The starting design is a nanobody whose CDR2 loop runs alongside a target strand, while CDR1 and CDR3 meet a neighbouring helix. The target is an Actinoplanes protein annotated as TLP18.3, Psb32 and MOLO-1 founding protein of phosphatase, possibly a single domain of it.

Target: MTVGDVTPLEQPVDSPFSTRQLLRLDEALRVADRVTGLNFSIYLGPLEDPSRESAEKLHAQTRDPRRAVLIAVSPEQRKLEIITGSDARKRISDRDAKLAGLSMAASFGGGDLAGGLMIGIDQLASHAGRA

Starting nanobody: QVQLVESGGGLVQAGDSLRLACAASGITSDLRTVGWFRQAPGKEREYIARILLKIFLTYYADSVKGRYTISRDNAKNTAYLQMNSLKPEDTANYYCAAGPVSSYDDDEEFFQYWGQGTQVTVSS

Predicted structure:
Amino acid sequence: MTVGDVTPLEQPVDSPFSTRQLLRLDEALRVADRVTGLNFSIYLGPLEDPSRESAEKLHAQTRDPRRAVLIAVSPEQRKLEIITGSDARKRISDRDAKLAGLSMAASFGGGDLAGGLMIGIDQLASHAGRA
Amino acid sequence: QVQLVESGGGLVQAGDSLRLACAASGITSDLRTVGWFRQAPGKEREYIARILLKIFLTYYADSVKGRYTISRDNAKNTAYLQMNSLKPEDTANYYCAAGPVSSYDDDEEFFQYWGQGTQVTVSS
């Protein structure tokens, strides 16, 4: 997975999700956290090169980074990074993350950002298994 | 069970910057949204910004877009509002608020916890 700029958005960003999609994503994250005991989060916004380093800085800002799984997406730049903390990596291999990333990218390419994210969350949580 | 405490307000000149902080304590694990509101003298309290804690999205009222930036530090359970290019009309009491749902809704009813406010005064 490649890396981009870490700087958070300084300017307003229009939401890419409907209210219903946002609620579904929020629930998917709650379920993944509860089932796996990990800390799943999503970043949507610009990722400057190298995008992996940018995503790693975002990941370090999560609650309990060692258990954290961050899905960082920039649709306009066609960048996707999946960052796992040291404990999360014991349960989700780099290969598992790559396969989930390919599934998400296929959905993003079809114009389904929210659906792709829900697929990715589900696949990553499935690989991690129950806590 | 959640307490929010704002800090960083004060008296500044037009064109200056300020950074407000909102420190959260108590049982914060279910919080999903932190927002900022302000109330100028004689006016109703208005929504100005929010940040979603699990989805990492930010939103701003039109009146502050491009001048204000909301951010967070989860290790410190603290959200920040960076205010640049301040104008006299930004003079207000600024409130931090938080709630348990990731939502775009700026109605105050979706923010269950509120701080006491911090005053920002911008002179000409």

Numbering is sequential along each chain, not an antibody scheme. Binder Lys54 and Phe56 make backbone hydrogen bonds with target Ile42, and binder Leu52 and Tyr104 rest against target Leu22. All structures and binding effects here are computed and would need testing in the laboratory. Every swap is in the binder and is compared with the current lead, initially the starting design.

## Step 1: Across the loops

What does S29H+L52V+T58H+P100K do?

Result: The set is predicted to impair binding. In CDR3, replacing Pro100 loses a backbone hydrogen bond to target Arg30 and brings a positive side chain near that arginine. Val52 still reaches target Leu22, and the histidines add little. No single swap can be blamed.

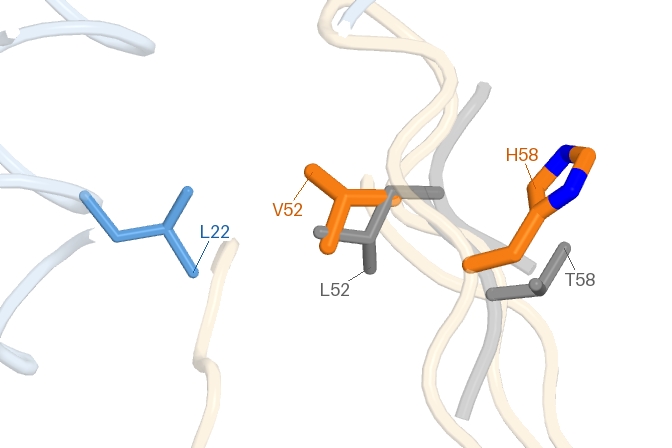
L52V and T58H with target Leu22, showing old side chains in gray, new ones in orange and target residues in blue. Dashes in these pictures mark polar contacts in a single prediction; only those that persist from model to model count as bonds in the text.

## Step 2: CDR2 and CDR3

How does Y59I+S102A+S103T+D106T fare?

Result: This design is expected to be a stronger binder and becomes the current lead. The contacts do not explain why: binder position 59 loses its hydrogen bond to target Ser15, and position 102 loses one to target Asp26. Removing the charge at 106 may suit this acidic target, but the swaps are not separated here.

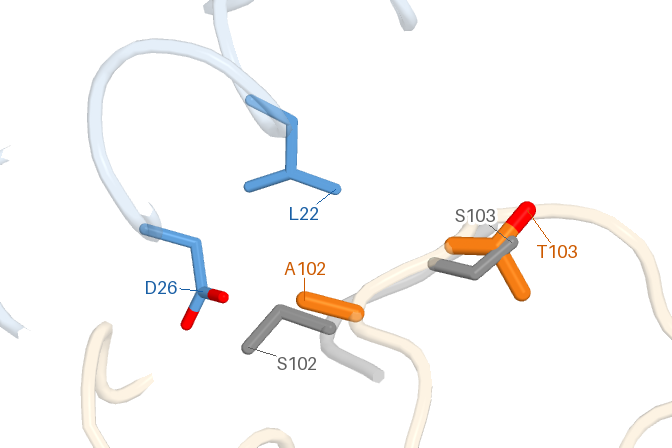
S102A and S103T with target Leu22 and Asp26.

## Step 3: Position 54

What follows from K54L in CDR2?

Result: A weaker binder is expected. Lysine forms a salt bridge with target Asp33 and hydrogen bonds to Asn39 and the Phe40 backbone. Leucine keeps the contact with target Leu29 and the backbone bond to Ile42, but has no charged tip for those polar partners, which likely explains the loss.

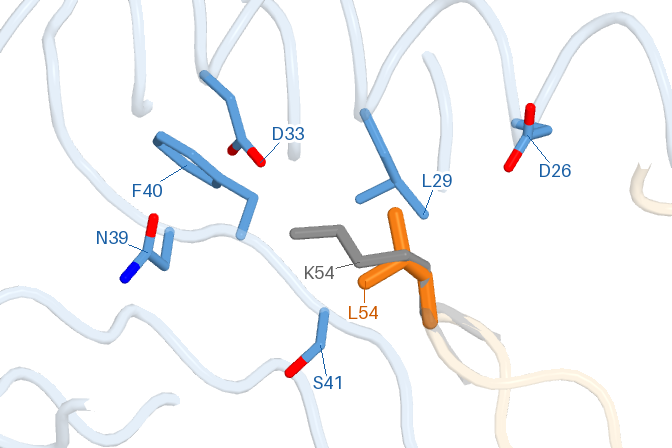
K54L with target Leu29, Asp33, Asn39 and Phe40.

## Step 4: Position 103

Does T103S, a reversal in CDR3, matter?

Result: Predicted binding is essentially unchanged, and Thr103 stays. Either residue only grazes target Leu22, so threonine's extra methyl group seems to contribute little.

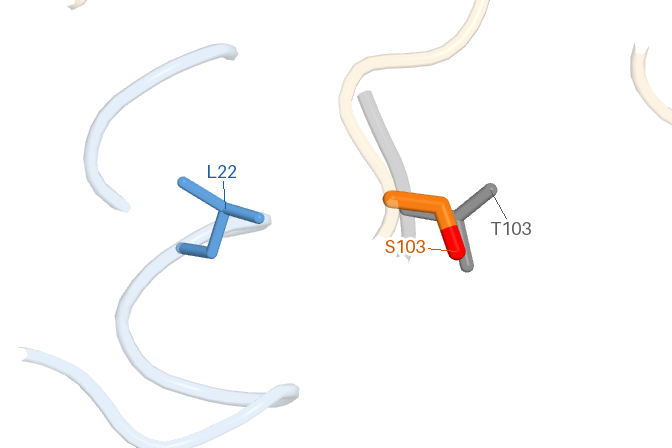
T103S with target Leu22.

## Step 5: Position 52

What is the effect of L52T in CDR2?

Result: The swap is predicted to impair binding. Leucine lies against target Leu22, whereas the shorter, more polar threonine has no lasting partner. This hydrophobic spot on the helix probably needs a side chain that can cover it.

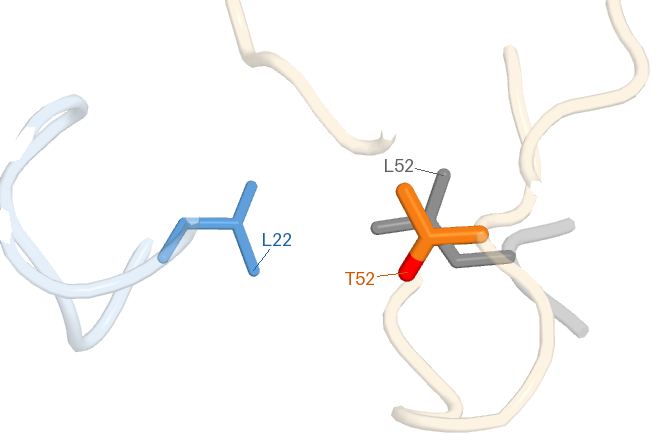
L52T with target Leu22.

## Step 6: Two loops together

How does F56G+L57T+Y104I+D107S compare?

Result: It is expected to be a weaker binder. Phe56 spreads over target Ser41, Ile42, Tyr43, Thr62 and Leu70, a surface glycine cannot cover. Thr57 leaves target Pro16, Phe17 and Leu44 for Ser15, and Ile104 lacks the tyrosine's hydrogen bonds to target Ser15 and Phe17. The nanobody also settles in a different position, further blurring each swap's share.

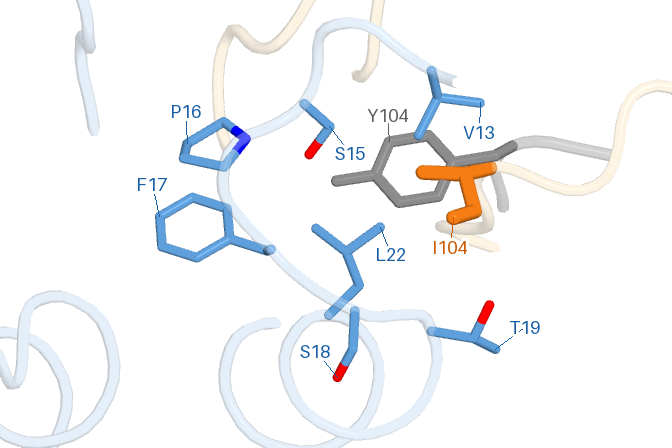
Y104I with target Val13, Ser15, Phe17, Thr19 and Leu22.

## Step 7: Position 52 again

What happens with L52Y?

Result: Tyrosine is predicted to improve binding and is carried into the current lead. Its partner is still target Leu22, and the broad ring may cover that side chain more fully. The contacts alone do not show a gain, and binder Asp30 even loses a salt bridge to target Arg30.

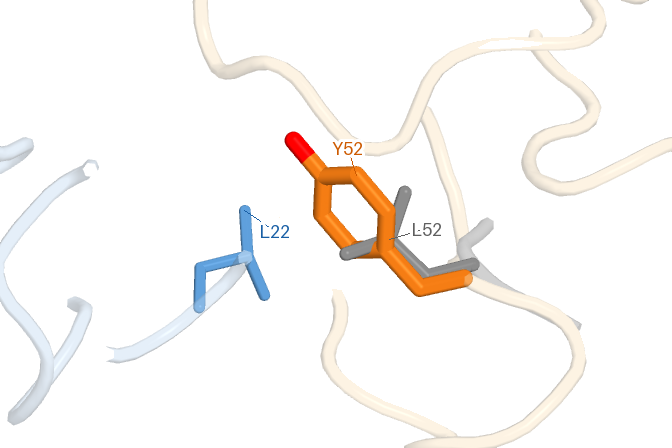
L52Y with target Leu22.

## Step 8: Aromatic positions

What does Y52F+F56G+I59Y+Y104I bring?

Result: A far weaker binder is expected. Phe52 keeps target Leu22 and Tyr59 regains the hydrogen bond to target Ser15, but Ile104 touches only target Pro12. Gly56 retains its backbone bond to target Ile42 without the ring's contacts. That missing ring is a plausible cause, though this step shares both F56G and Y104I with step 6.

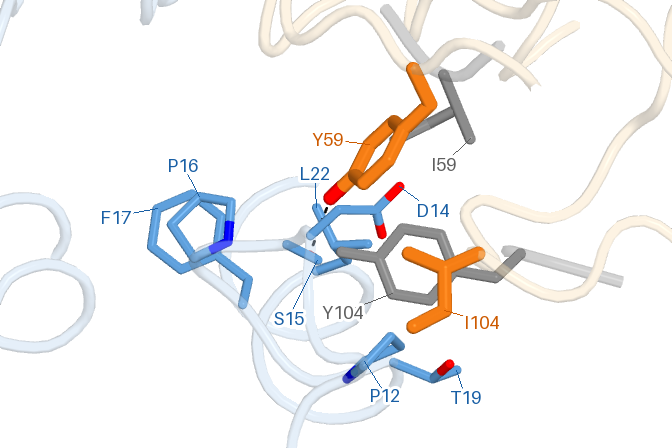
Y104I and I59Y with target Pro12, Asp14, Ser15, Phe17 and Leu22.

## Step 9: Position 55

Does I55L in CDR2 make a difference?

Result: Binding is predicted to stay about the same, so Ile55 remains. Leucine keeps target Ile42 and trades Leu25 and Asp26 for Leu29. The space between helix and strand appears to accept either hydrophobic shape.

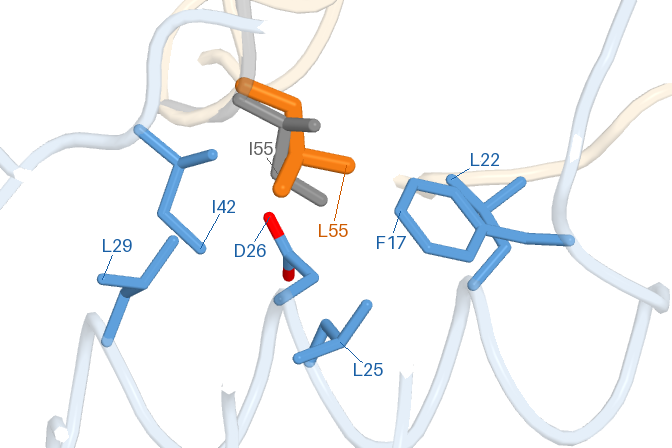
I55L with target Leu25, Asp26, Leu29 and Ile42.

## Step 10: Position 57

How does L57V in CDR2 turn out?

Result: Valine is predicted to impair binding. Leucine brushes the target loop from Asp14 to Phe17, as well as Leu22, while valine settles against target Leu44. Leucine's reach toward the loop may matter, although such light contacts are thin evidence.

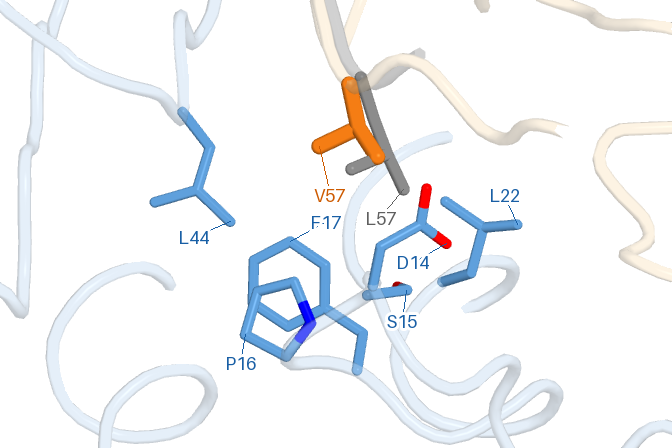
L57V with target Asp14, Ser15, Pro16, Phe17 and Leu44.

## Step 11: Position 104

What does Y104I do alone?

Result: The design is expected to be a stronger binder and becomes the current lead. Tyrosine's broad contact with the target loop, including hydrogen bonds to Ser15 and Phe17, gives way to contact with Ser18 and a backbone hydrogen bond to Thr19. Binder Phe56 gains a backbone bond to target Leu44, so the smaller residue may let CDR2 seat better. This also makes F56G the likelier shared problem in steps 6 and 8.

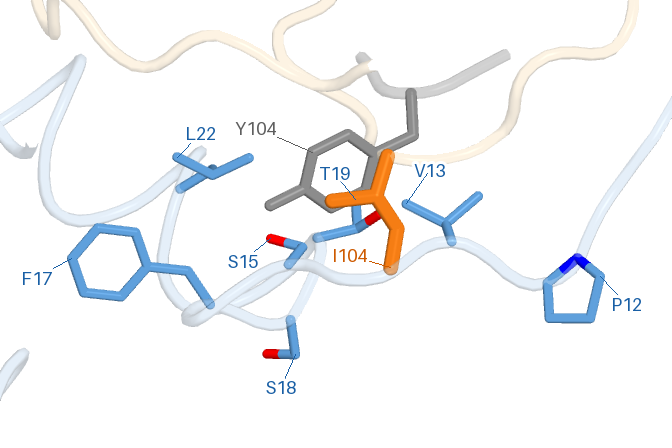
Y104I with target Ser15, Phe17, Ser18, Thr19 and Leu22.

## Step 12: Position 57 again

What comes of L57Y?

Result: A weaker binder is expected. Tyrosine keeps leucine's contact with target Pro16, adds Ser15 and Leu44, and hydrogen bonds to the Asp14 backbone. However, binder framework residue Lys65 loses its salt bridge to Asp14. With valine also disfavored, this site seems to prefer leucine's size and shape.

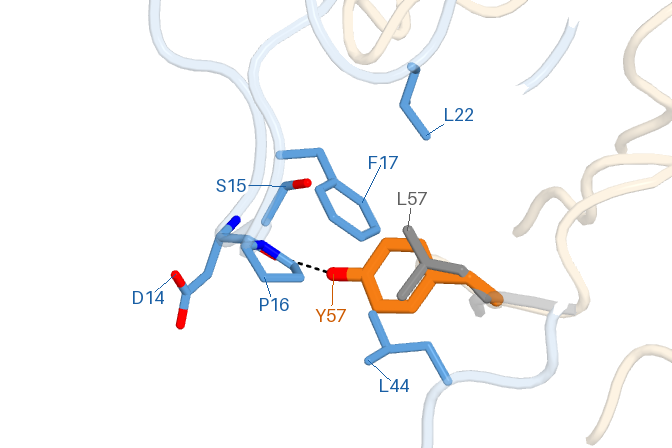
L57Y with target Asp14, Ser15, Pro16 and Leu44.

## Step 13: All three loops

How does S29I+L31I+K54E+T103S perform?

Result: Together these are predicted to impair binding. Glu54 finds a salt bridge with target Arg63 but gives up Asp33, Asn39 and Phe40. Ile29 gains a backbone hydrogen bond to target Arg30, while Ser103 loses threonine's bond to target Thr19. Losing the lysine fits step 3, though it is not isolated here.

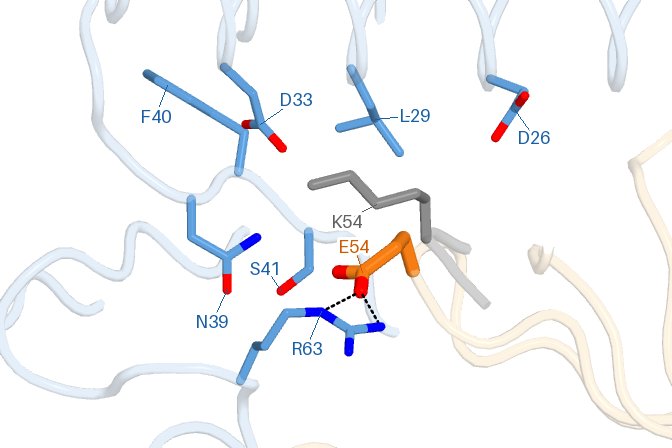
K54E with target Asp33, Asn39, Phe40 and Arg63.

## Step 14: Position 106

What about T106D, restoring the starting residue in CDR3?

Result: This single swap is predicted to impair binding severely. Threonine only skims target Gln11 and Val13, and aspartate holds no contact, so direct contacts hardly account for the size of the effect. Repulsion from acidic target residues such as Glu10 is a possible reason. D106T may therefore have mattered in step 2.

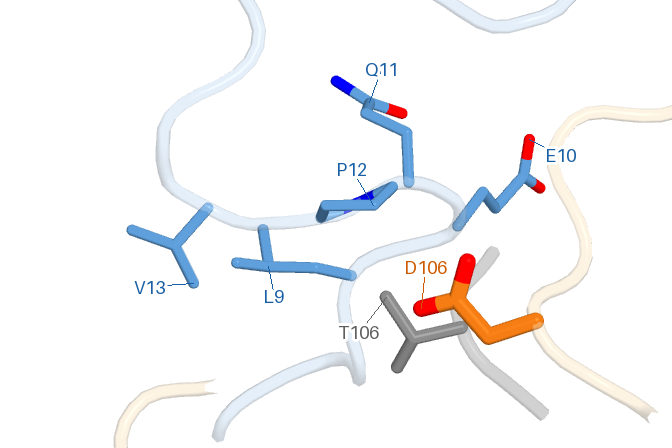
T106D with target Glu10, Gln11, Pro12 and Val13.

## Step 15: Position 52 with CDR3

What does Y52L+I104Y+D105S+T106D do?

Result: The design is expected to be a much weaker binder. Tyr104 returns to target Ser15 and Phe17, the nanobody shifts, and binder Phe56 loses its backbone bond to target Leu44. The set undoes the swaps of steps 7 and 11 and restores Asp106, so the effect of D105S cannot be judged.

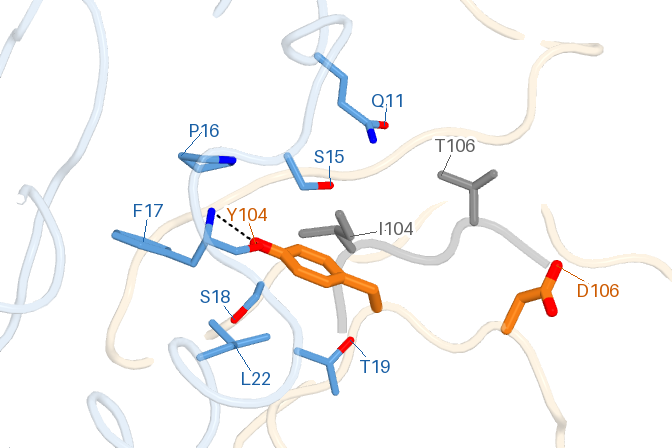
I104Y and T106D with target Gln11, Ser15, Phe17, Thr19 and Leu22.

## What this target wants

The best design is the lead from step 11, carrying L52Y+Y59I+S102A+S103T+Y104I+D106T. It is expected to be a far stronger binder than the start, and its interface is modelled with confidence.

Final nanobody: QVQLVESGGGLVQAGDSLRLACAASGITSDLRTVGWFRQAPGKEREYIARIYLKIFLTIYADSVKGRYTISRDNAKNTAYLQMNSLKPEDTANYYCAAGPVATIDTDEEFFQYWGQGTQVTVSS

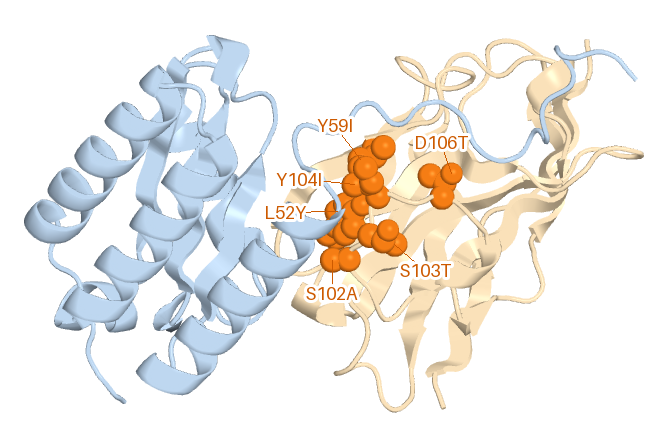
The final complex, with the target in pale blue, the binder in pale orange and the changed side chains as orange spheres.

The predictions favor an interface built around CDR2. They call for lysine at binder position 54, facing target Asp33, Asn39 and Phe40, and for tyrosine at 52 over target Leu22. Position 55 accepts isoleucine or leucine, and 57 prefers leucine beside target Pro16. Phe56 along the target strand appears important, although it was never changed alone. In CDR3, they favor isoleucine at 104 near target Ser18 and Thr19, and uncharged threonine at 106.

The predictions advise against threonine at 52, losing the positive charge at 54, valine or tyrosine at 57, probably glycine at 56 and, most clearly among the single swaps, aspartate at 106.